The target is the bacterial large ribosomal subunit protein uL22.

Target sequence: MSKKAVLKHLRMSPRKVRAVAGAMRSNKVGAALDYLTFSKRSAAEPLRKLLKSAIMNASQEKGVDVDNLYVKELRVDVGPTMKRMLHRAKGSATTILKRTSHITIVLGEKA

Starting minibinder sequence: NEEDEEELEKLKDELDDLYDKYWDIVEEREENGEPDEQTPEMIKILDAIVRVRKAISAIEEANQ

Predicted starting complex, target first:
Amino acid sequence: MSKKAVLKHLRMSPRKVRAVAGAMRSNKVGAALDYLTFSKRSAAEPLRKLLKSAIMNASQEKGVDVDNLYVKELRVDVGPTMKRMLHRAKGSATTILKRTSHITIVLGEKA
Amino acid sequence: NEEDEEELEKLKDELDDLYDKYWDIVEEREENGEPDEQTPEMIKILDAIVRVRKAISAIEEANQ
Repeated sequence: MSKKAVLKHLRMSPRKVRAVAGAMRSNKVGAALDYLTFSKRSAAEPLRKLLKSAIMNASQEKGVDVDNLYVKELRVDVGPTMKRMLHRAKGSATTILKRTSHITIVLGEKA
Repeated sequence: NEEDEEELEKLKDELDDLYDKYWDIVEEREENGEPDEQTPEMIKILDAIVRVRKAISAIEEANQ
């Protein structure tokens, strides 16, 4: 049974997500939730929601003790990039980008 | 060059933040039904984007 949750097409760049994700890896889910709750980083909220989803998914198995769950894997993949070309004075053009991310959280259980 | 690599990382992070700021304004204006035009705040962000892109290019050219 997979103890995971996936979030695709998050409208946040992988750089921003990875900055927060690094602090979560290998931590028990309680510690990771506390970190995300008190973090002021913009990526903390979607990661917190996704972690809660992974915990809920894991909790559907009999005998799972949430206190023994930890973040086994946290993968941040590049999603589609949106582009908009804007015209500036003097005839020049500037492209602005909106990067997206795909996030996978897999929980493990300490023996 | 180690100092240049650190500066590139800072500039790329700053550029991502500027892109996000611009898109946030665009999305907010679309939700509010406002015209698709560049406000003074949006123009300041675009100017900053251009400046940061130029700084990145200058470092990359200096390194090959």

Every structure and binding outcome here is predicted from models of the complex, not measured.

## Candidate 1: Arg53

Q: The binder's Arg53, in helix 2, hydrogen-bonds to the backbone of target Thr95. What follows from changing arginine 53 to lysine?

A: Predicted affinity rises, and this candidate becomes the running best. Lys53 keeps the backbone bond and adds a hydrogen bond to target Thr94. The shorter side chain probably places its charged tip where both partners can accept a bond.

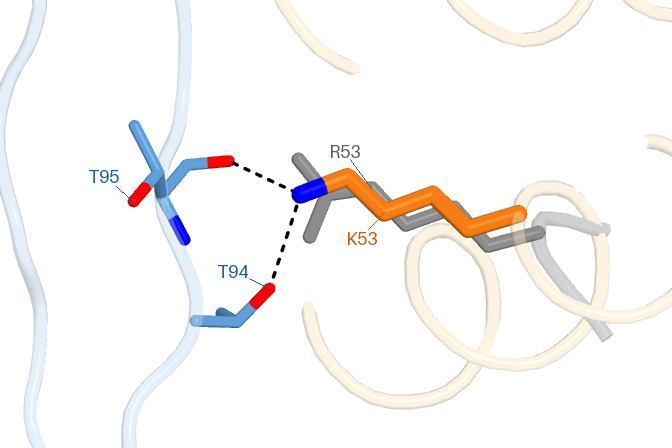
Arginine 53 to lysine, with the old side chain in gray, the new one in orange, and target Thr94 and Thr95 in blue. Each close-up shows one of several predicted models, with close polar atoms joined by dashes; the description keeps to bonds found in a majority of the models.

## Candidate 2: Leu46

Q: Binder Leu46, also in helix 2, rests against target Leu86. Does trimming leucine 46 to valine matter?

A: Predicted binding is about the same, so leucine stays. Val46 touches target Arg88 instead, and binder Gln38 loses its hydrogen bond to the backbone of target His87. The gain and the losses may offset each other.

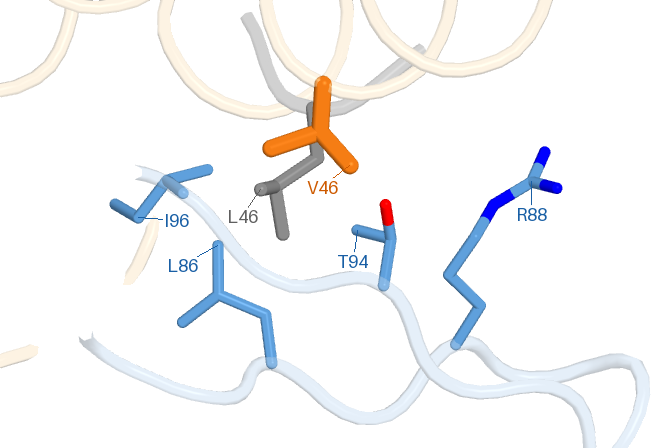
Leucine 46 to valine, with target Leu86, Arg88, Thr94 and Ile96.

## Candidate 3: Asp36

Q: Asp36 lies in a binder loop and has no lasting contact with the target. What comes of changing aspartate 36 to threonine?

A: The candidate is level with the running best in silico and is set aside. Thr36 does not engage the target either. Binder Trp23 picks up a contact with target Met82, to no evident benefit.

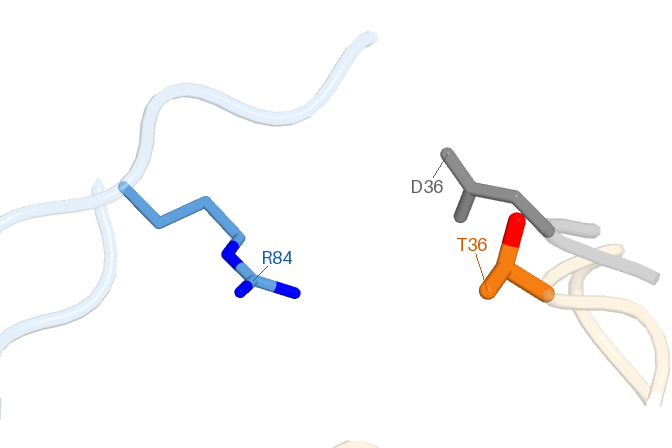
Aspartate 36 to threonine, with target Arg84.

## Candidate 4: Asp13

Q: In helix 1, binder Asp13 only grazes target Arg15. How does the design respond to changing aspartate 13 to phenylalanine?

A: It is predicted to bind far more tightly and becomes the running best, now carrying Phe13 and Lys53. The ring lies against target Arg15 and Lys16. Binder Asp17 also settles against that lysine, while binder Asp20 gains contact with target Met12 and a hydrogen bond from its own backbone to target Arg11. Binder Trp23 loses its packing against target Leu97.

Arginine and lysine have long hydrocarbon stems beneath their charges. Covering those stems with a ring is a likely source of the gain, perhaps helped by closer seating of the helix.

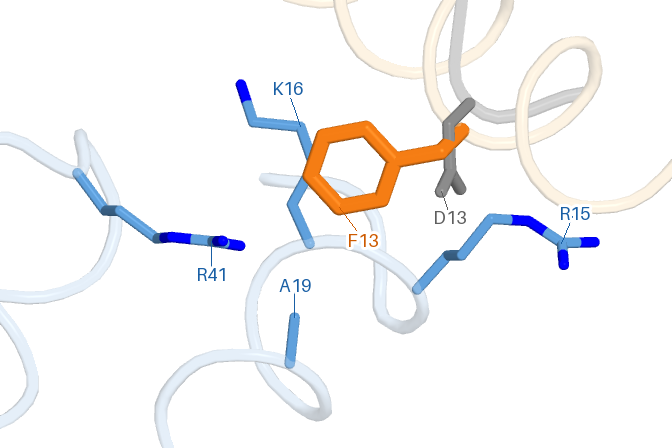
Aspartate 13 to phenylalanine, with target Arg15, Lys16, Ala19 and Arg41.

## Candidate 5: Asp36

Q: The binder's loop residue Asp36 still has no regular partner on the target. What if its charge is removed by changing aspartate 36 to asparagine?

A: Predicted affinity hardly moves, and the running best stands. Asn36 also forms no stable contact, which suggests that this position contributes little to the interface.

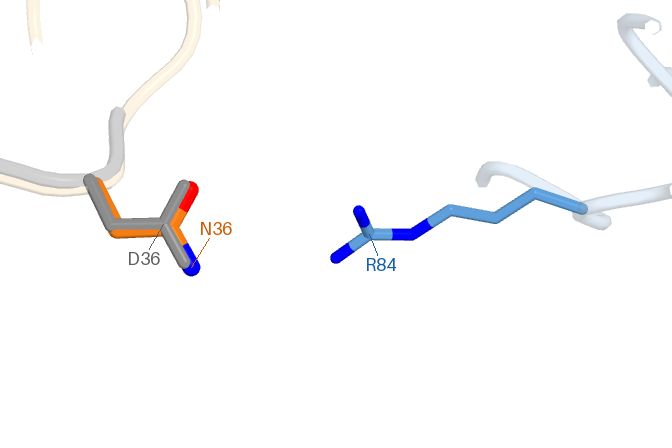
Aspartate 36 to asparagine, with target Arg84.

## Candidate 6: Val26

Q: Binder Val26, in helix 1, makes no consistent contact with the target. What does enlarging valine 26 to phenylalanine do?

A: The replacement is computed to be roughly neutral and is not kept. The ring just brushes target Arg84, probably burying too little surface to matter.

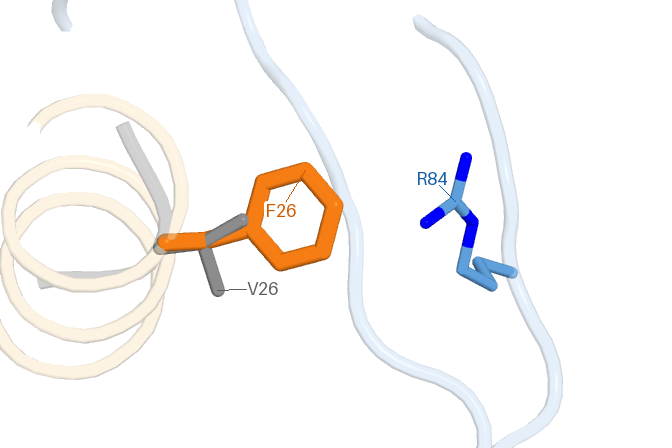
Valine 26 to phenylalanine, with target Arg84.

## Candidate 7: Glu27

Q: Next along helix 1, binder Glu27 forms a salt bridge with target Arg11. What is the effect of changing glutamate 27 to tryptophan?

A: Predicted affinity falls sharply, so glutamate remains. Trp27 lies against target Arg11 and Lys98, but the salt bridge is gone. Binder Asp20 also loses its backbone bond to target Arg11, its bond to the side chain of target Ser13 and its packing against target Lys16. The ring's contacts, and a new one between binder Asp16 and target Arg15, apparently cannot repay these losses.

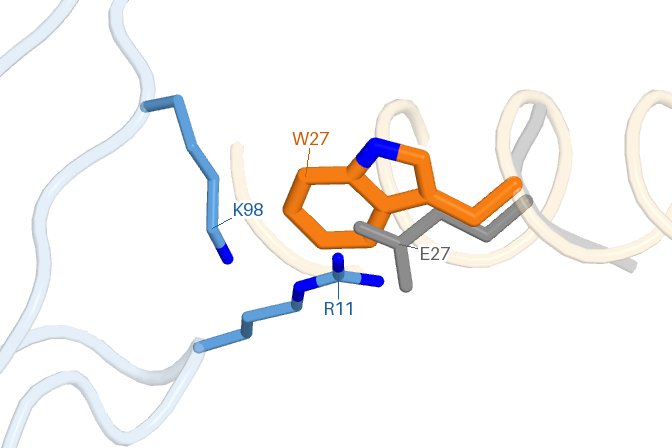
Glutamate 27 to tryptophan, with target Arg11 and Lys98.

## Candidate 8: Asp16

Q: Binder Asp16, in helix 1, sits against target Ser13 and Arg99 and makes salt bridges with target Arg15 and Arg99. How does lengthening aspartate 16 to glutamate play out?

A: The candidate underperforms the running best in silico and is dropped. Glu16 touches target Ser13, Arg15, Lys16 and Arg99, but retains only the salt bridge to Arg99. The extra methylene likely carries the carboxylate past the spot where it can serve both arginines.

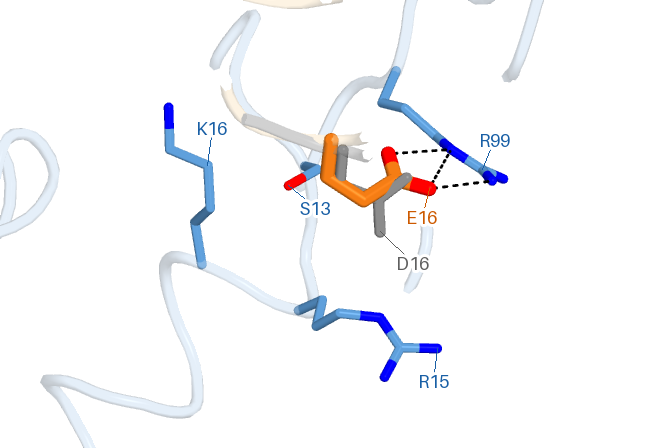
Aspartate 16 to glutamate, with target Ser13, Arg15, Lys16 and Arg99.

## Candidate 9: Lys53

Q: Binder Lys53 hydrogen-bonds to target Thr94 and the backbone of target Thr95. What happens on changing lysine 53 to glutamate?

A: The design is predicted to bind more weakly, and lysine is retained. Glu53 loses these bonds and scarcely reaches Thr95, while binder Val50 loses contact with target Arg88 and Thr94. The site seems to call for a hydrogen-bond donor, which lysine and arginine supply and glutamate does not.

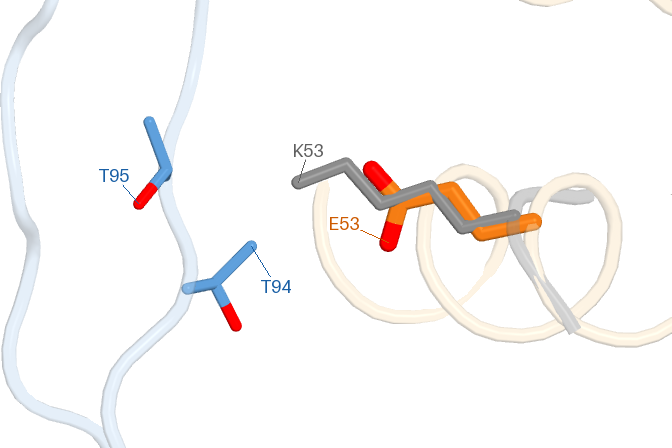
Lysine 53 to glutamate, with target Thr94 and Thr95.

## Candidate 10: Ser57

Q: Binder Ser57, in helix 2, has no persistent target contact. Does changing serine 57 to alanine make a difference?

A: No clear difference emerges in predicted binding, and serine stays. Ala57 is likewise clear of the target. Alanine generally favors helices, but no such benefit shows here.

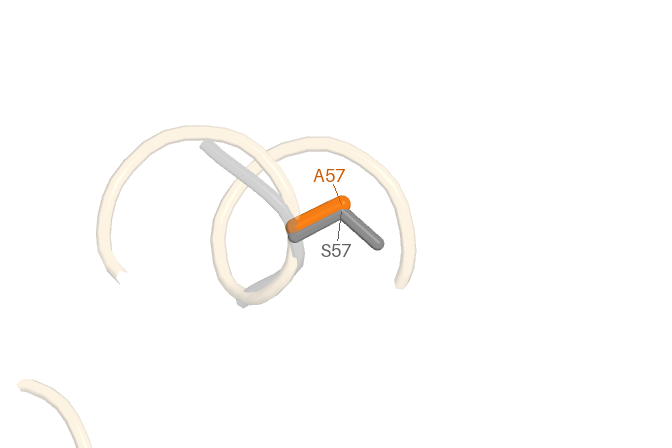
Serine 57 to alanine, with no target residue near enough to be drawn.

## Candidate 11: Asp47

Q: In helix 2, binder Asp47 makes a salt bridge with target Arg88. What results from changing aspartate 47 to asparagine?

A: Predicted affinity holds about steady, and the running best is unchanged. Asn47 hydrogen-bonds to the same arginine, so a neutral polar partner appears to be enough here.

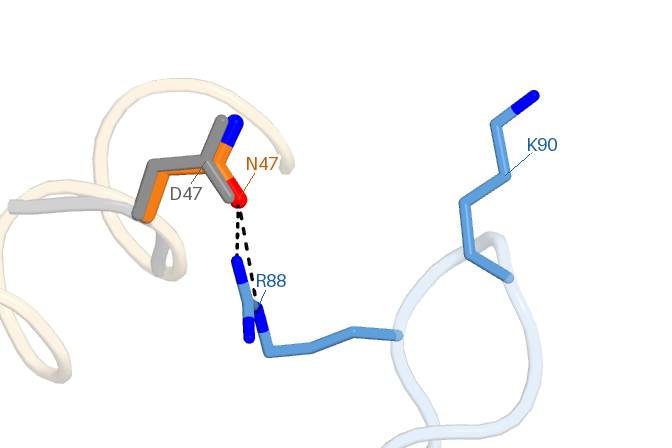
Aspartate 47 to asparagine, with target Arg88 and Lys90.

## Candidate 12: Asp20

Q: Binder Asp20, in helix 1, touches target Met12 and Lys16, forms a salt bridge with that lysine, and hydrogen-bonds to the side chain and backbone of target Ser13. Its own backbone bonds to target Arg11. How does changing aspartate 20 to glutamine fare?

A: The replacement is computed to be unfavorable and is discarded. Gln20 hydrogen-bonds to Lys16 and the Arg11 backbone, but the salt bridge and its bonds to Ser13 disappear. Among other shifts, binder Asp17 and Trp23 lose packing against target Lys16 and Arg11 respectively, and binder Lys12 comes near the like charge of target Arg15. A longer, neutral side chain probably cannot sustain the network built around aspartate.

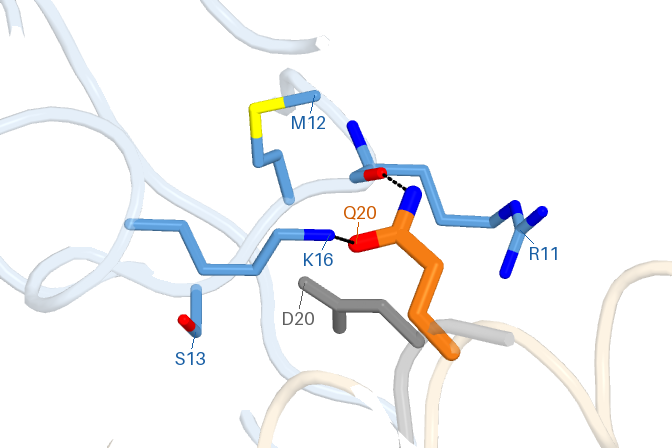
Aspartate 20 to glutamine, with target Arg11, Met12, Ser13 and Lys16.

## Candidate 13: Tyr22

Q: Binder Tyr22, in helix 1, leans on target Leu86 and Ile96. Where does changing tyrosine 22 to histidine leave the design?

A: It roughly ties with the running best in silico, so tyrosine is kept. His22 reaches only Ile96. Binder Leu46 and Ile49 now touch that isoleucine too, and binder Asp36 forms a salt bridge with target Arg84, which together may compensate for the smaller ring.

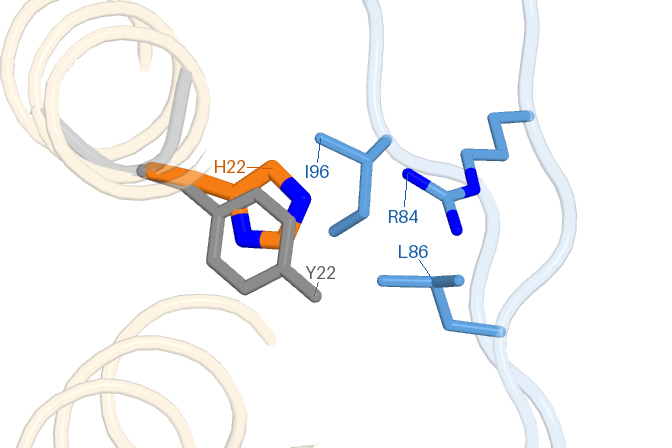
Tyrosine 22 to histidine, with target Arg84, Leu86 and Ile96.

## Candidate 14: Asp20

Q: Binder Asp20 still engages target Arg11, Met12, Ser13 and Lys16. What about changing aspartate 20 to tryptophan?

A: Predicted affinity falls, and aspartate stays. Trp20 lies against target Arg11, Lys98 and Arg99 and bonds to the Arg99 backbone, giving up the links to Ser13 and Lys16. Nearby, binder Phe13 gains contact with target Ala19, but binder Trp23 loses contact with target Arg11, and binder Lys12 again approaches target Arg15. As with glutamine, losing the compact carboxylate is the likely cost.

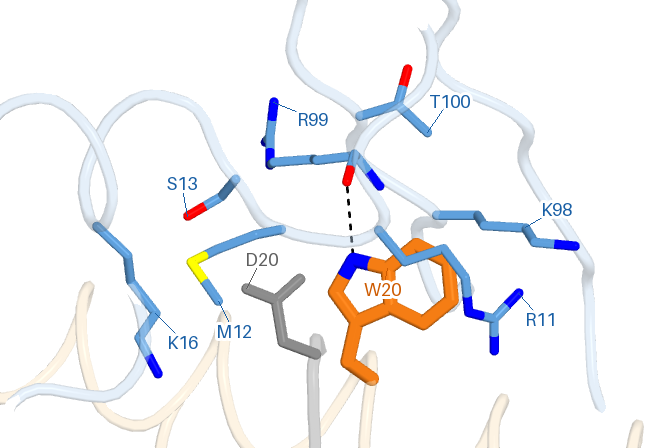
Aspartate 20 to tryptophan, with target residues including Arg11, Ser13, Lys16, Lys98 and Arg99.

## Candidate 15: Asp16

Q: Binder Asp16 bridges target Arg15 and Arg99 and touches target Ser13. What follows from changing aspartate 16 to tyrosine?

A: The candidate is predicted to bind far more weakly and is not carried forward. Tyr16 rests on target Leu97 and Arg99, and the binder shifts its position. Target Arg15 loses its salt bridge with binder Glu9 and its contacts with binder Lys12 and Phe13. Binder Asp17 and Asp20 form new salt bridges with target Arg15 and Arg99 respectively, apparently without making up the loss. A bulky, neutral ring seems to offer neither the size nor the charge that this site favors.

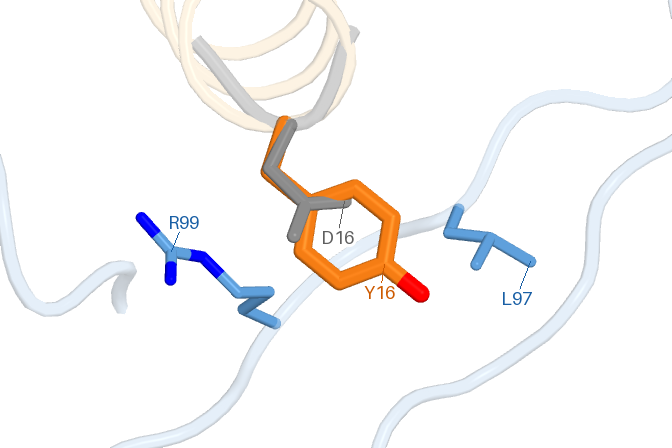
Aspartate 16 to tyrosine, with target Leu97 and Arg99 and the old binder superimposed on the new pose.

## Candidate 16: Glu9

Q: Binder Glu9, early in helix 1, forms a salt bridge with target Arg15. What does shortening glutamate 9 to aspartate do?

A: Computed binding is essentially unchanged, and the running best stands. Asp9 no longer holds any contact with the target. The bridge may be dispensable because other binder residues already engage Arg15.

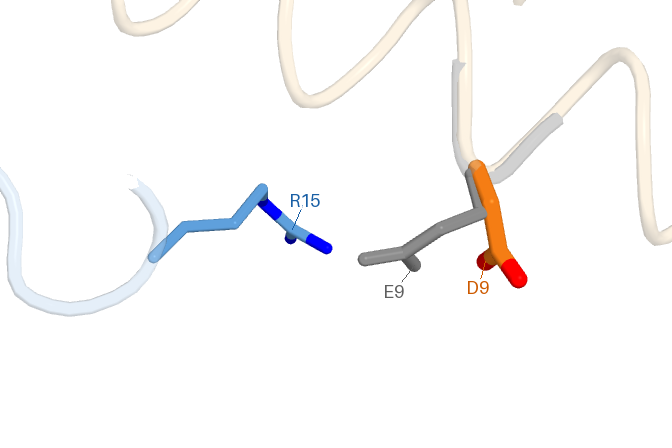
Glutamate 9 to aspartate, with target Arg15.

## What the target favors

The overall best design is candidate 4, which combines arginine 53 to lysine with aspartate 13 to phenylalanine. It is predicted to bind far more tightly than the starting design, and its interface is modelled with confidence.

Final sequence: NEEDEEELEKLKFELDDLYDKYWDIVEEREENGEPDEQTPEMIKILDAIVRVKKAISAIEEANQ

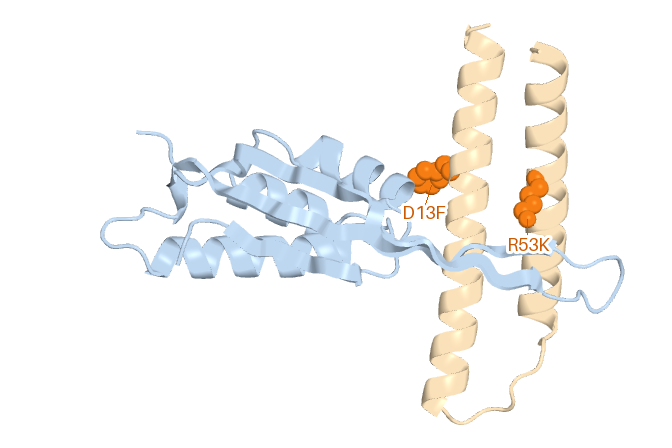
The whole final complex, with the target in pale blue, the binder in pale orange, and the replaced side chains, Phe13 and Lys53, as orange spheres.

The predictions favor a binder that meets this positively charged surface with precisely placed acids on helix 1: Asp16 for target Arg15 and Arg99, Asp20 for target Ser13 and Lys16, and Glu27 for target Arg11. They also favor an aromatic ring at binder position 13, against target Arg15 and Lys16. Binder Tyr19, Tyr22 and Trp23 cover the strands around target Ile96, though of these only position 22 is tested, and it tolerates histidine.

On helix 2, the models prefer a hydrogen-bond donor at position 53, with lysine ahead of arginine, and accept either aspartate or asparagine at 47. The replacements tried at binder positions 9, 26, 36, 46 and 57 make little difference.

The predictions argue against glutamate at 53, longer or bulkier side chains at 16 and 20, and tryptophan at 27. In these models an aromatic ring pays where it replaces an acid that hardly engages the target, and costs where it displaces one held in a salt bridge.